# Side-chain choices at a nanobody interface with an HTH protein

The target was a bacterial HTH cro/C1-type domain-containing protein.

Target sequence: MGKEIRLKFGRRIRRLREKKGWTQEELAYRAGLAVRQVQYLESKNPSPAKIDTIEMIAKAFGISCSRLLDL

Starting nanobody, numbered sequentially like the target: EVQLVESGGGLVQPGGSLRLSCAASGSISSFHFMAWYRQAPGKGRELVAGIVRSGTANYADSVKGRFTISRDNAKNTLYLQMNSLRPEDTAVYYCAFVLTNLYLDSTKDYWGQGTLVTVSS

In silico complex, binder last:
């Protein structure tokens, strides 16, 4: 299932987003994602992220995918 | 260094329309994210609409269906078409352009000076 890695990813997204002072809406806008997608990724039952979604989030934060996935 | 100048604001009656423009001093095709924010007197700045380089747009719930963000890369201009305006849309509107540099793990935010929109009968 990969639930543990999805929970780690959601927590990293939350930490990076909060360090920037961004809401989930702000992150979603900057990444070109639906707000619900960000909500699901950060939830207690996270959806899996596609590689494209990871790249979009990394670009929003201004970091590499490798840096984003350093869970 | 890119400079952004907003225009198109003004006084309009409820139900009216305005089109805001944000002219950039250079090419906008390299920016990752371009957006309109607004700030009403005594309130915080809020995101109204944003568009990423791929063309995907997002809108605040309060403006969805009434506002449309668009861009013209040839004119280096970002637009906000505002229809069915309400008094609560009264604010200074700012455009923002975000450049991402993955080699430096950084982003650079460029902001305009703002254009006032007043919706009043």
């Amino acid at each position: 299932m990969g639930k543990e890695i999805r929970l780690k990813f959601g927590r990293r997204i939350r930490r990076l987003r909060e360090k920037k002072g961004w809401t989930q809406e702000e992150l979603a806008y900057r990444a070109g994602l639906a707000v619900r997608q960000v909500q699901y990724l950060e939830s207690k039952n996270p959806s899996p992220a596609k590689i494209d979604t990871i790249e979009m989030i990394a670009k929003a934060f201004g970091i590499s995918c490798s840096r984003l996935l350093d869970l | 260094e890119v400079q952004l100048v907003e225009s198109g604001g003004g006084l309009v009656q409820p139900g009216g329309s305005l089109r805001l423009s944000c002219a950039a001093s250079g090419s906008i095709s390299s920016f990752h994210f371009m957006a309109w924010y607004r700030q009403a007197p005594g309130k915080g700045r809020e995101l109204v609409a944003g568009i990423v380089r791929s063309g995907t747009a997002n809108y605040a719930d309060s403006v969805k269906g009434r506002f449309t963000i668009s861009r013209d890369n040839a004119k280096n201009t970002l637009y906000l078409q505002m229809n069915s305006l309400r008094p609560e849309d009264t604010a200074v509107y700012y455009c923002a352009f975000v450049l991402t540099n993955l080699y430096l793990d950084s982003t650079k935010d460029y902001w305009g000076q703002g254009t006032l929109v007043t919706v009043s009968s």

Every structure and binding outcome here was computed, not measured.

## CDR3 and CDR1 contacts

The first candidate put leucine in place of the binder's Asp105, which lay against target Ile63 and formed a salt bridge with target Arg67. It was predicted to bind far less tightly than the incumbent, the best design so far and here the starting nanobody. No reliable pose emerged, perhaps because leucine could not supply the charge pairing.

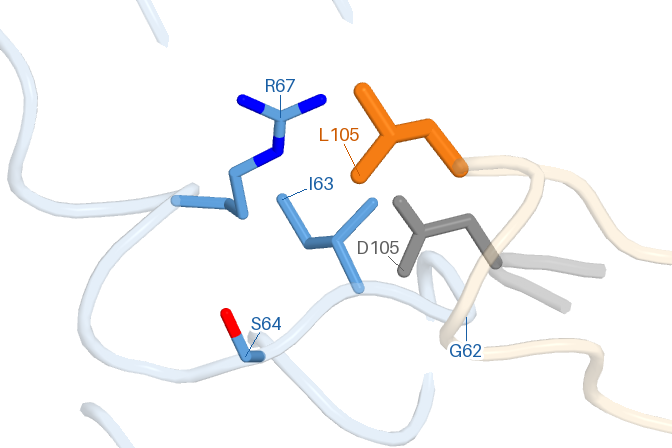
Leucine in place of Asp105 near target Ile63 and Arg67, with the old side chain gray, the new one orange and target residues blue. The close-ups each come from a single predicted structure, whose polar contacts are dashed; the description keeps to bonds found in a majority of the models.

Next came lysine in place of CDR3's Thr107, which grazed target Lys20, Ala60, Phe61 and Gly62. As a result, predicted affinity fell. The pose was uncertain, but a positive charge beside target Lys20 may have been unwelcome.

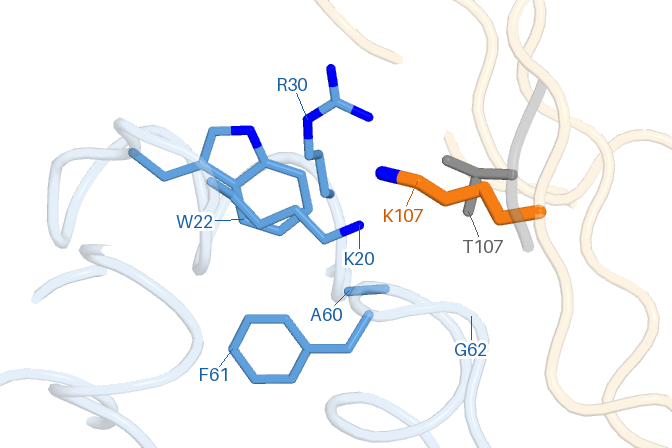
Lysine in place of Thr107, near target Lys20, Trp22 and Phe61.

One candidate carried asparagine in place of both His32 and Asp109. The CDR1 histidine had hydrogen-bonded to the backbone of target Arg30 and rested on target Lys59, while the CDR3 aspartate formed a salt bridge with that same arginine. This binder was expected to bind much more weakly than the incumbent. It found no dependable placement; both replacements could have disturbed the hold on the arginine.

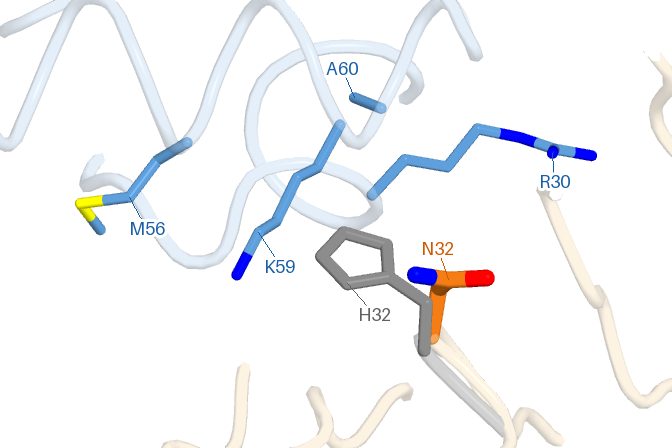
Asparagine in place of His32, overlaid on the earlier pose near target Arg30 and Lys59.

## CDR2 beside the target's Tyr29

Phenylalanine went in place of both Asn58 and Tyr59. The asparagine had leaned on target Tyr29 and hydrogen-bonded to the backbone of target Leu33; the binder's tyrosine bonded to target Tyr29 through its own backbone. Relative to the incumbent, the pair greatly weakened the modelled association. No pose was trustworthy. Phenylalanine could not reproduce the asparagine's side-chain hydrogen bonding, though neither replacement was tested alone.

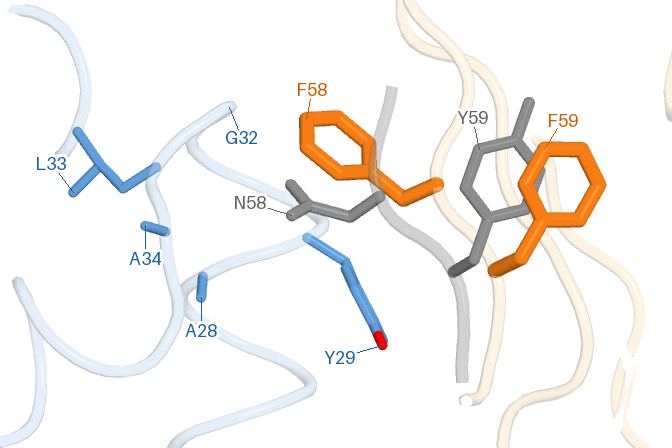
Phenylalanine in place of Asn58 and Tyr59, near target Tyr29 and Leu33.

Aspartate in place of Asn58 changed only the residue contacting target Tyr29 and Leu33. This variant was predicted to bind far less tightly, and its placement was unresolved. Aspartate keeps asparagine's shape but adds charge and lacks its side-chain hydrogen-bond donor, so the site probably needed the neutral amide.

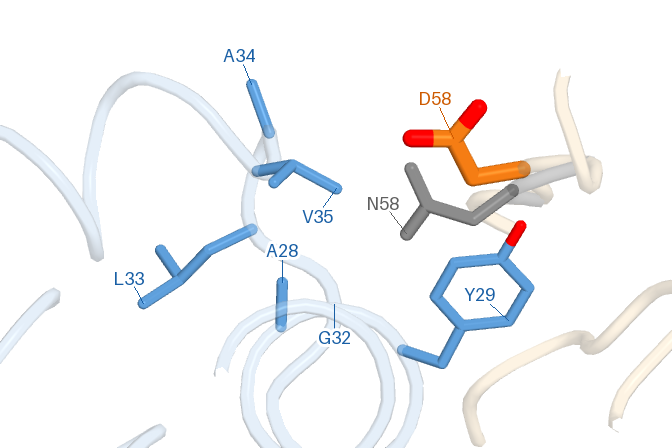
Aspartate in place of Asn58, overlaid on the earlier pose near target Tyr29 and Leu33.

## Along CDR3

The next candidate had threonine in place of Val98, which just reached target Arg30, and valine in place of Thr107, loosely adjacent to target Lys20 and Phe61. Predicted affinity rose, and this became the incumbent. Thr98 hydrogen-bonded to target Arg30, and Val107 settled against target Trp22 and Phe61, although the binder's Thr100 and Ser106 lost hydrogen bonds to the target backbone. A hydroxyl by arginine and a nonpolar group by aromatic rings were both plausible gains, but their shares could not be separated.

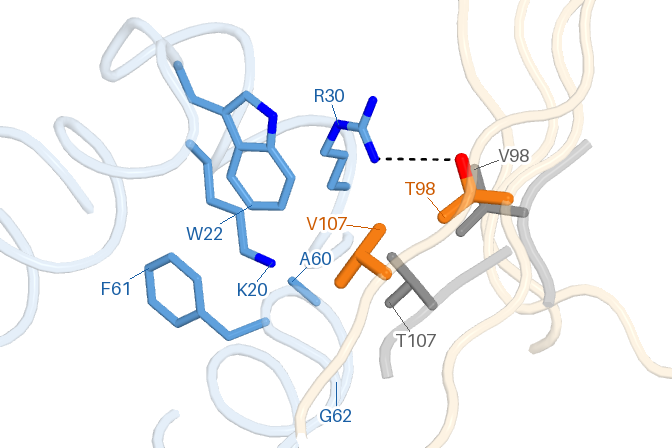
Threonine in place of Val98 and valine in place of Thr107, near target Trp22, Arg30 and Phe61.

Proline was evaluated in place of Leu102, which lay against target Gly62 and Ile63. This binder was expected to bind more strongly and became the incumbent. Proline retained only the isoleucine contact, so added packing did not explain the gain; it may have stiffened CDR3 in a useful shape.

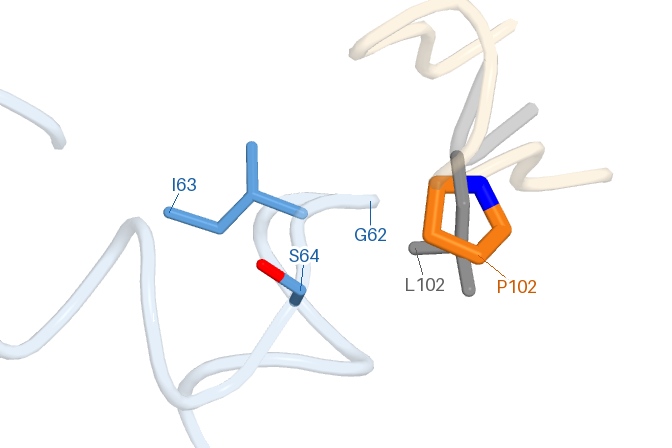
Proline in place of Leu102, near target Gly62 and Ile63.

## Positions around the target's Tyr29 and Gly62

Leucine in place of Gly50 altered a CDR2 residue that only brushed target Tyr29. Relative to the incumbent, it sharply weakened the computed association. No convincing pose remained, suggesting that glycine had left room for the target's ring.

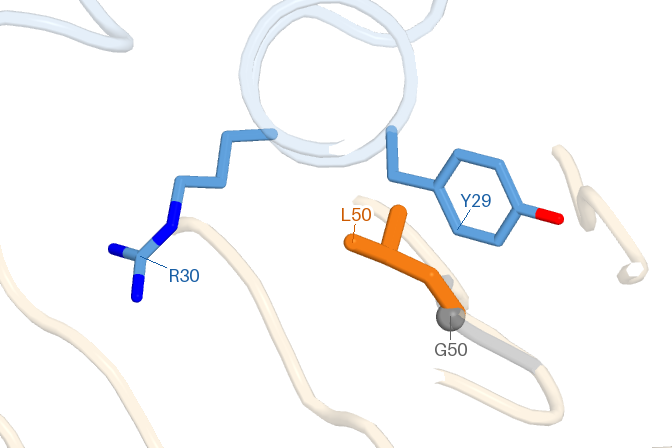
Leucine in place of Gly50, overlaid on the earlier pose near target Tyr29 and Arg30.

Tyrosine went in place of Ser106, whose backbone hydrogen bond to the backbone of target Gly62 had reappeared in the incumbent. The variant was predicted to bind far less tightly. That bond survived, so the contacts did not explain the loss; the ring's bulk may have strained the loop.

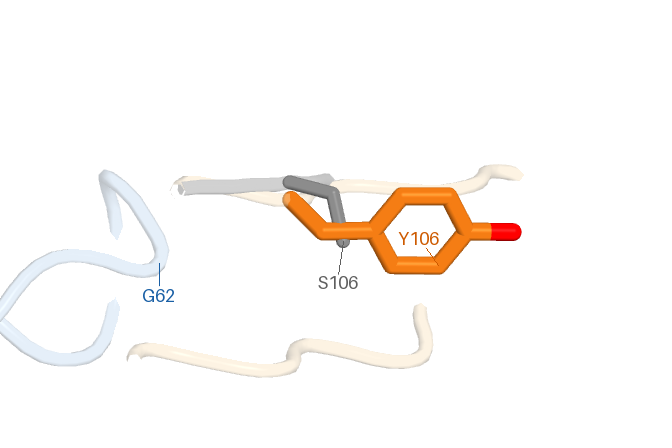
Tyrosine in place of Ser106, beside target Gly62.

Tyrosine in place of Phe33, which rested on target Tyr29 and Arg30, was combined with aspartate in place of Asn58, the partner of target Tyr29 and Leu33. Predicted affinity dropped steeply, and the complex could not be modelled with confidence. The aspartate had already been costly alone, so little could be inferred about the tyrosine.

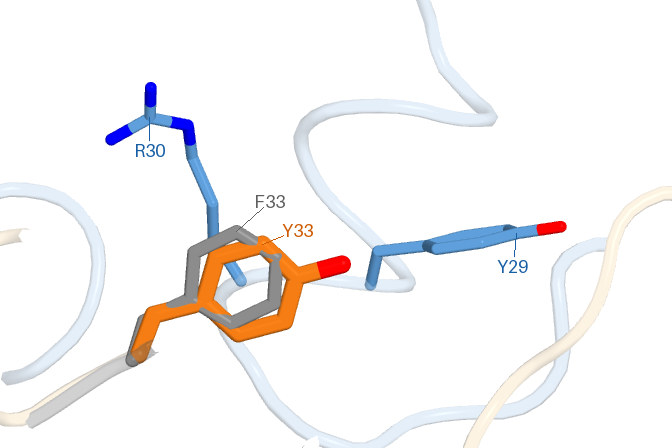
Tyrosine in place of Phe33, overlaid on the earlier pose near target Tyr29 and Arg30.

Alanine was evaluated in place of Val52, which sat against target Gly32. This binder was expected to bind much more weakly than the incumbent. Alanine only skimmed target residues Tyr29 through Gly32, and was probably too short to fill the space.

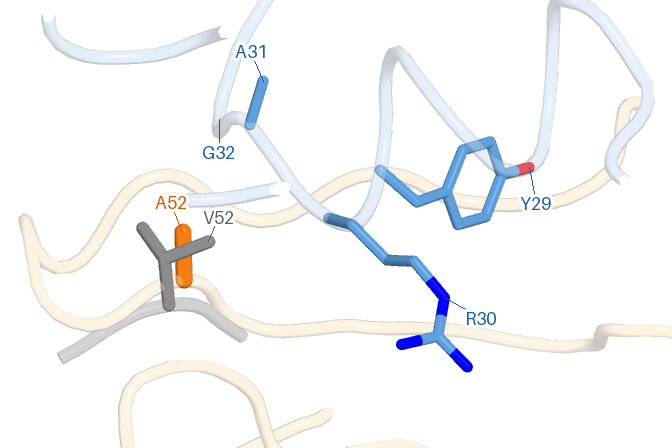
Alanine in place of Val52, near target Tyr29, Arg30, Ala31 and Gly32.

Another candidate had glycine in place of Phe33, removing the ring against target Tyr29 and Arg30, and tryptophan in place of Tyr59, whose backbone bonded to target Tyr29. Together they greatly weakened the modelled association, and the pose shifted. Target Tyr29 now met the binder's Gly33, Met34, Ala35 and Val52 instead of Asn58 and Ala60. The binder's Thr56 left target Gly32, and Trp59 hardly reached target Glu25. The new contacts apparently could not make up for the original fit.

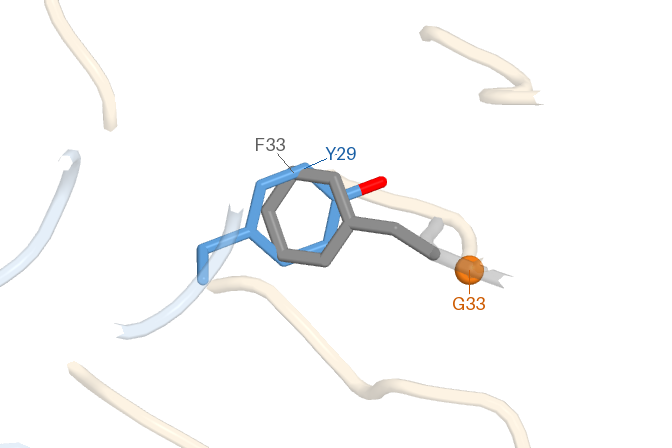
Glycine in place of Phe33 near target Tyr29, with the old binder overlaid on the new pose.

Glycine in place of Asp105 removed the side chain contacting target Ile63 and Arg67. The variant was predicted to bind far less tightly and had no settled pose. With leucine and glycine both costly here, the missing salt bridge was the likeliest shared cause.

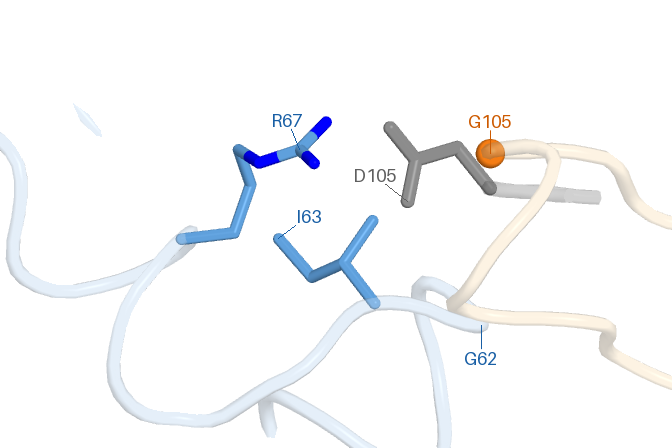
Glycine in place of Asp105, overlaid on the earlier pose near target Ile63 and Arg67.

Aspartate went in place of Asn101, which had only marginal contact with target Gly62. Predicted affinity was essentially unchanged, and the incumbent stayed. The contact remained marginal, which probably explained why a replacement so costly at binder position 58 was tolerated here.

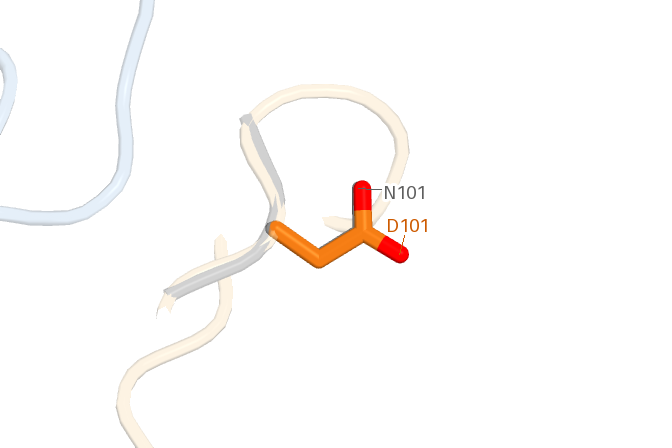
Aspartate in place of Asn101, with no target residue close enough to be drawn.

Tryptophan was evaluated in place of Gly50, at the edge of target Tyr29. This binder was expected to bind much more weakly, and no credible pose was found. As with leucine, crowding was the likely reason: a residue with little contact could still matter by leaving space.

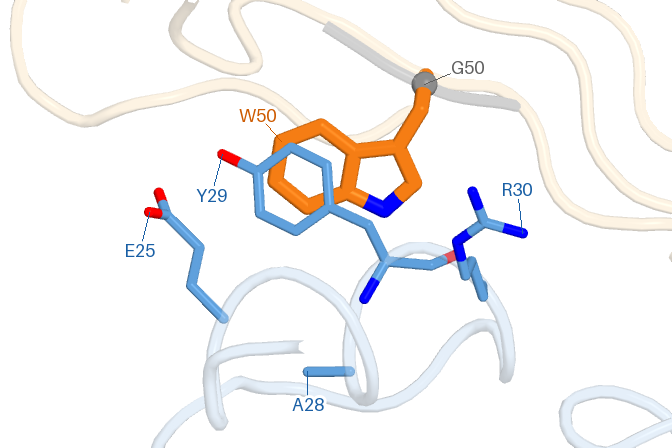
Tryptophan in place of Gly50, overlaid on the earlier pose near target Glu25 and Tyr29.

## The CDR2 tip and the CDR3 loop

Serine in place of Arg53 came with isoleucine in place of Thr56. The arginine had no lasting target contact in the incumbent, and the threonine lay against target Gly32. The pair strengthened the predicted association and gave a new incumbent. Ser53 also stayed clear of the target, Ile56 kept the glycine contact, and the binder's Val52 gained contact with target Arg30. Better nonpolar packing may have helped, as may removing a positive charge that had initially been near target Lys59.

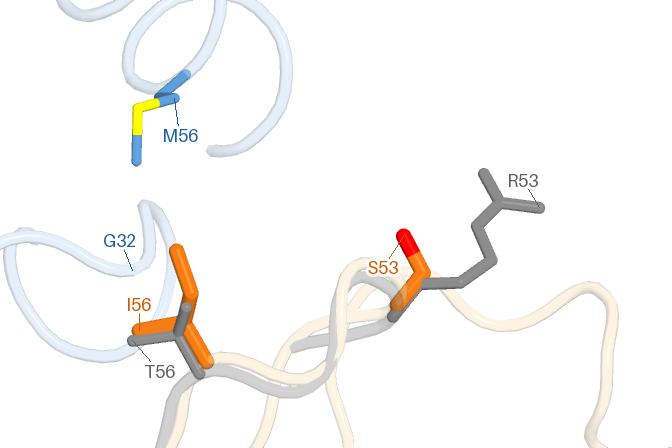
Isoleucine in place of Thr56 and serine in place of Arg53, near target Gly32 and Met56.

Threonine in place of Val107, which contacted target Trp22 and Phe61, accompanied serine in place of Lys108, which had no consistent partner. The variant was predicted to bind less tightly than the incumbent. Thr107 kept Phe61 but traded Trp22 for a hydrogen bond to target Lys20, while Ser108 made no stable contact. The binder's Thr98 regained its intermittent bond to target Arg30. These polar gains may not have repaid the lost aromatic contact, though the serine could also have contributed.

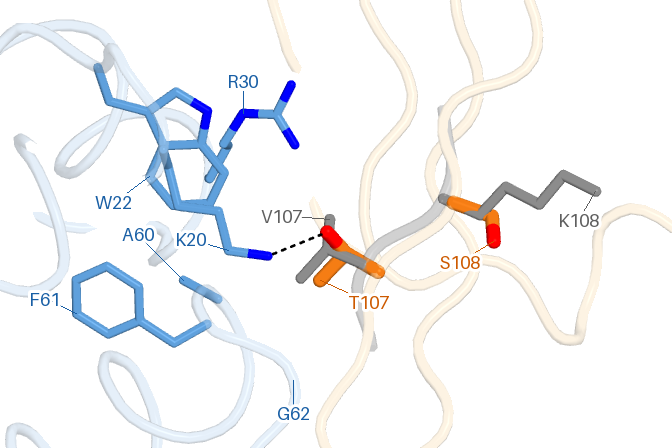
Threonine in place of Val107 and serine in place of Lys108, near target Lys20, Trp22 and Phe61.

Lysine went in place of Ser106, backbone-bonded to target Gly62, and glycine in place of Asp109, the salt-bridge partner of target Arg30. Predicted affinity fell sharply. The backbone bond persisted, but the salt bridge vanished, and framework residues Tyr37 and Leu47 lost packing around target Glu25 and Glu26. Either the missing charge pair or another large side chain at binder position 106 could have been responsible.

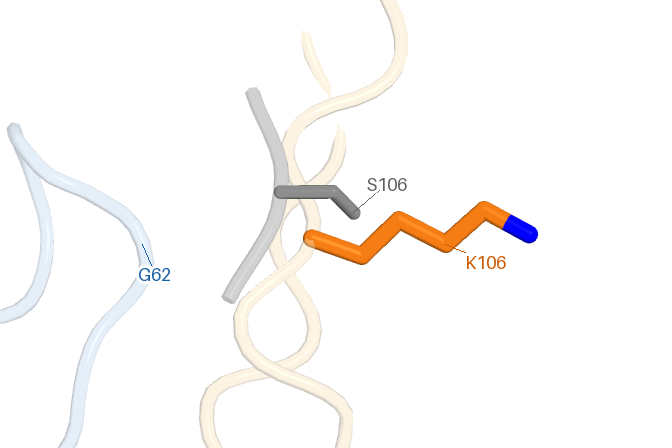
Lysine in place of Ser106, beside target Gly62.

Proline in place of Ile56, which rested on target Gly32, was evaluated with arginine in place of Pro102, which rested on target Ile63. This binder was expected to bind more weakly than the incumbent. Pro56 scarcely reached the glycine. Arg102 formed a salt bridge with target Glu55, lay along target Lys59, Gly62 and Ile63, and hydrogen-bonded to that isoleucine's backbone; the binder's Thr98 again bonded to target Arg30. Looser CDR2 packing or a more flexible CDR3 may have outweighed these additions.

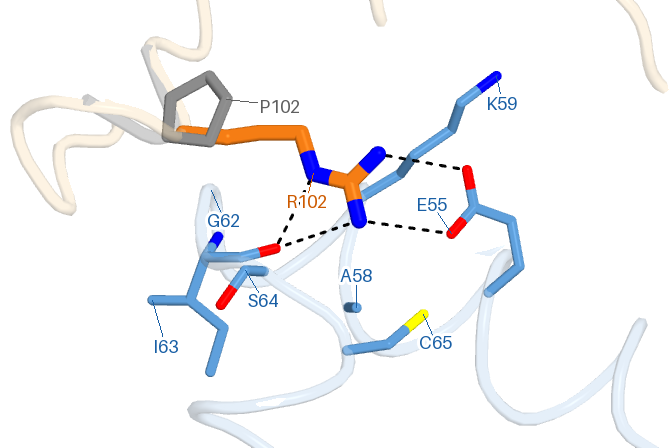
Arginine in place of Pro102, near target Glu55, Lys59, Gly62 and Ile63.

## The whole interface

The best design carried Ser53, Ile56, Thr98, Pro102 and Val107. It had a confidently modelled interface and was predicted to bind far more strongly than the starting nanobody.

Final sequence: EVQLVESGGGLVQPGGSLRLSCAASGSISSFHFMAWYRQAPGKGRELVAGIVSSGIANYADSVKGRFTISRDNAKNTLYLQMNSLRPEDTAVYYCAFTLTNPYLDSVKDYWGQGTLVTVSS

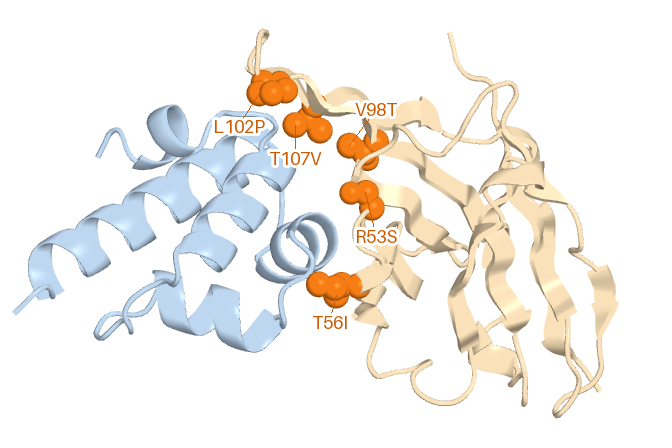
The final complex, with the target pale blue, the binder pale orange and side chains that differ from the start as orange spheres.

Around the target's helical Tyr29 and Arg30, the predictions favored keeping the binder's aromatic Phe33, the neutral amide of Asn58 and the space left by Gly50. The binder's His32, Tyr37, Leu47, Tyr59 and Ala60 supported this face, though none was tested alone. At target Gly32, the favored design offered branched nonpolar side chains, Val52 and Ile56.

In CDR3, the predictions favored acids facing the target's arginines: Asp105 for Arg67 and, on evidence from paired replacements only, Asp109 for Arg30. They also favored proline at 102 against target Ile63, a small serine at 106 beside target Gly62 and, less certainly, valine at 107 against target Trp22 and Phe61. The binder changes to avoid were bulk at 50 or 106, shortening Val52, aspartate at 58, lysine at 107 and loss of either salt bridge.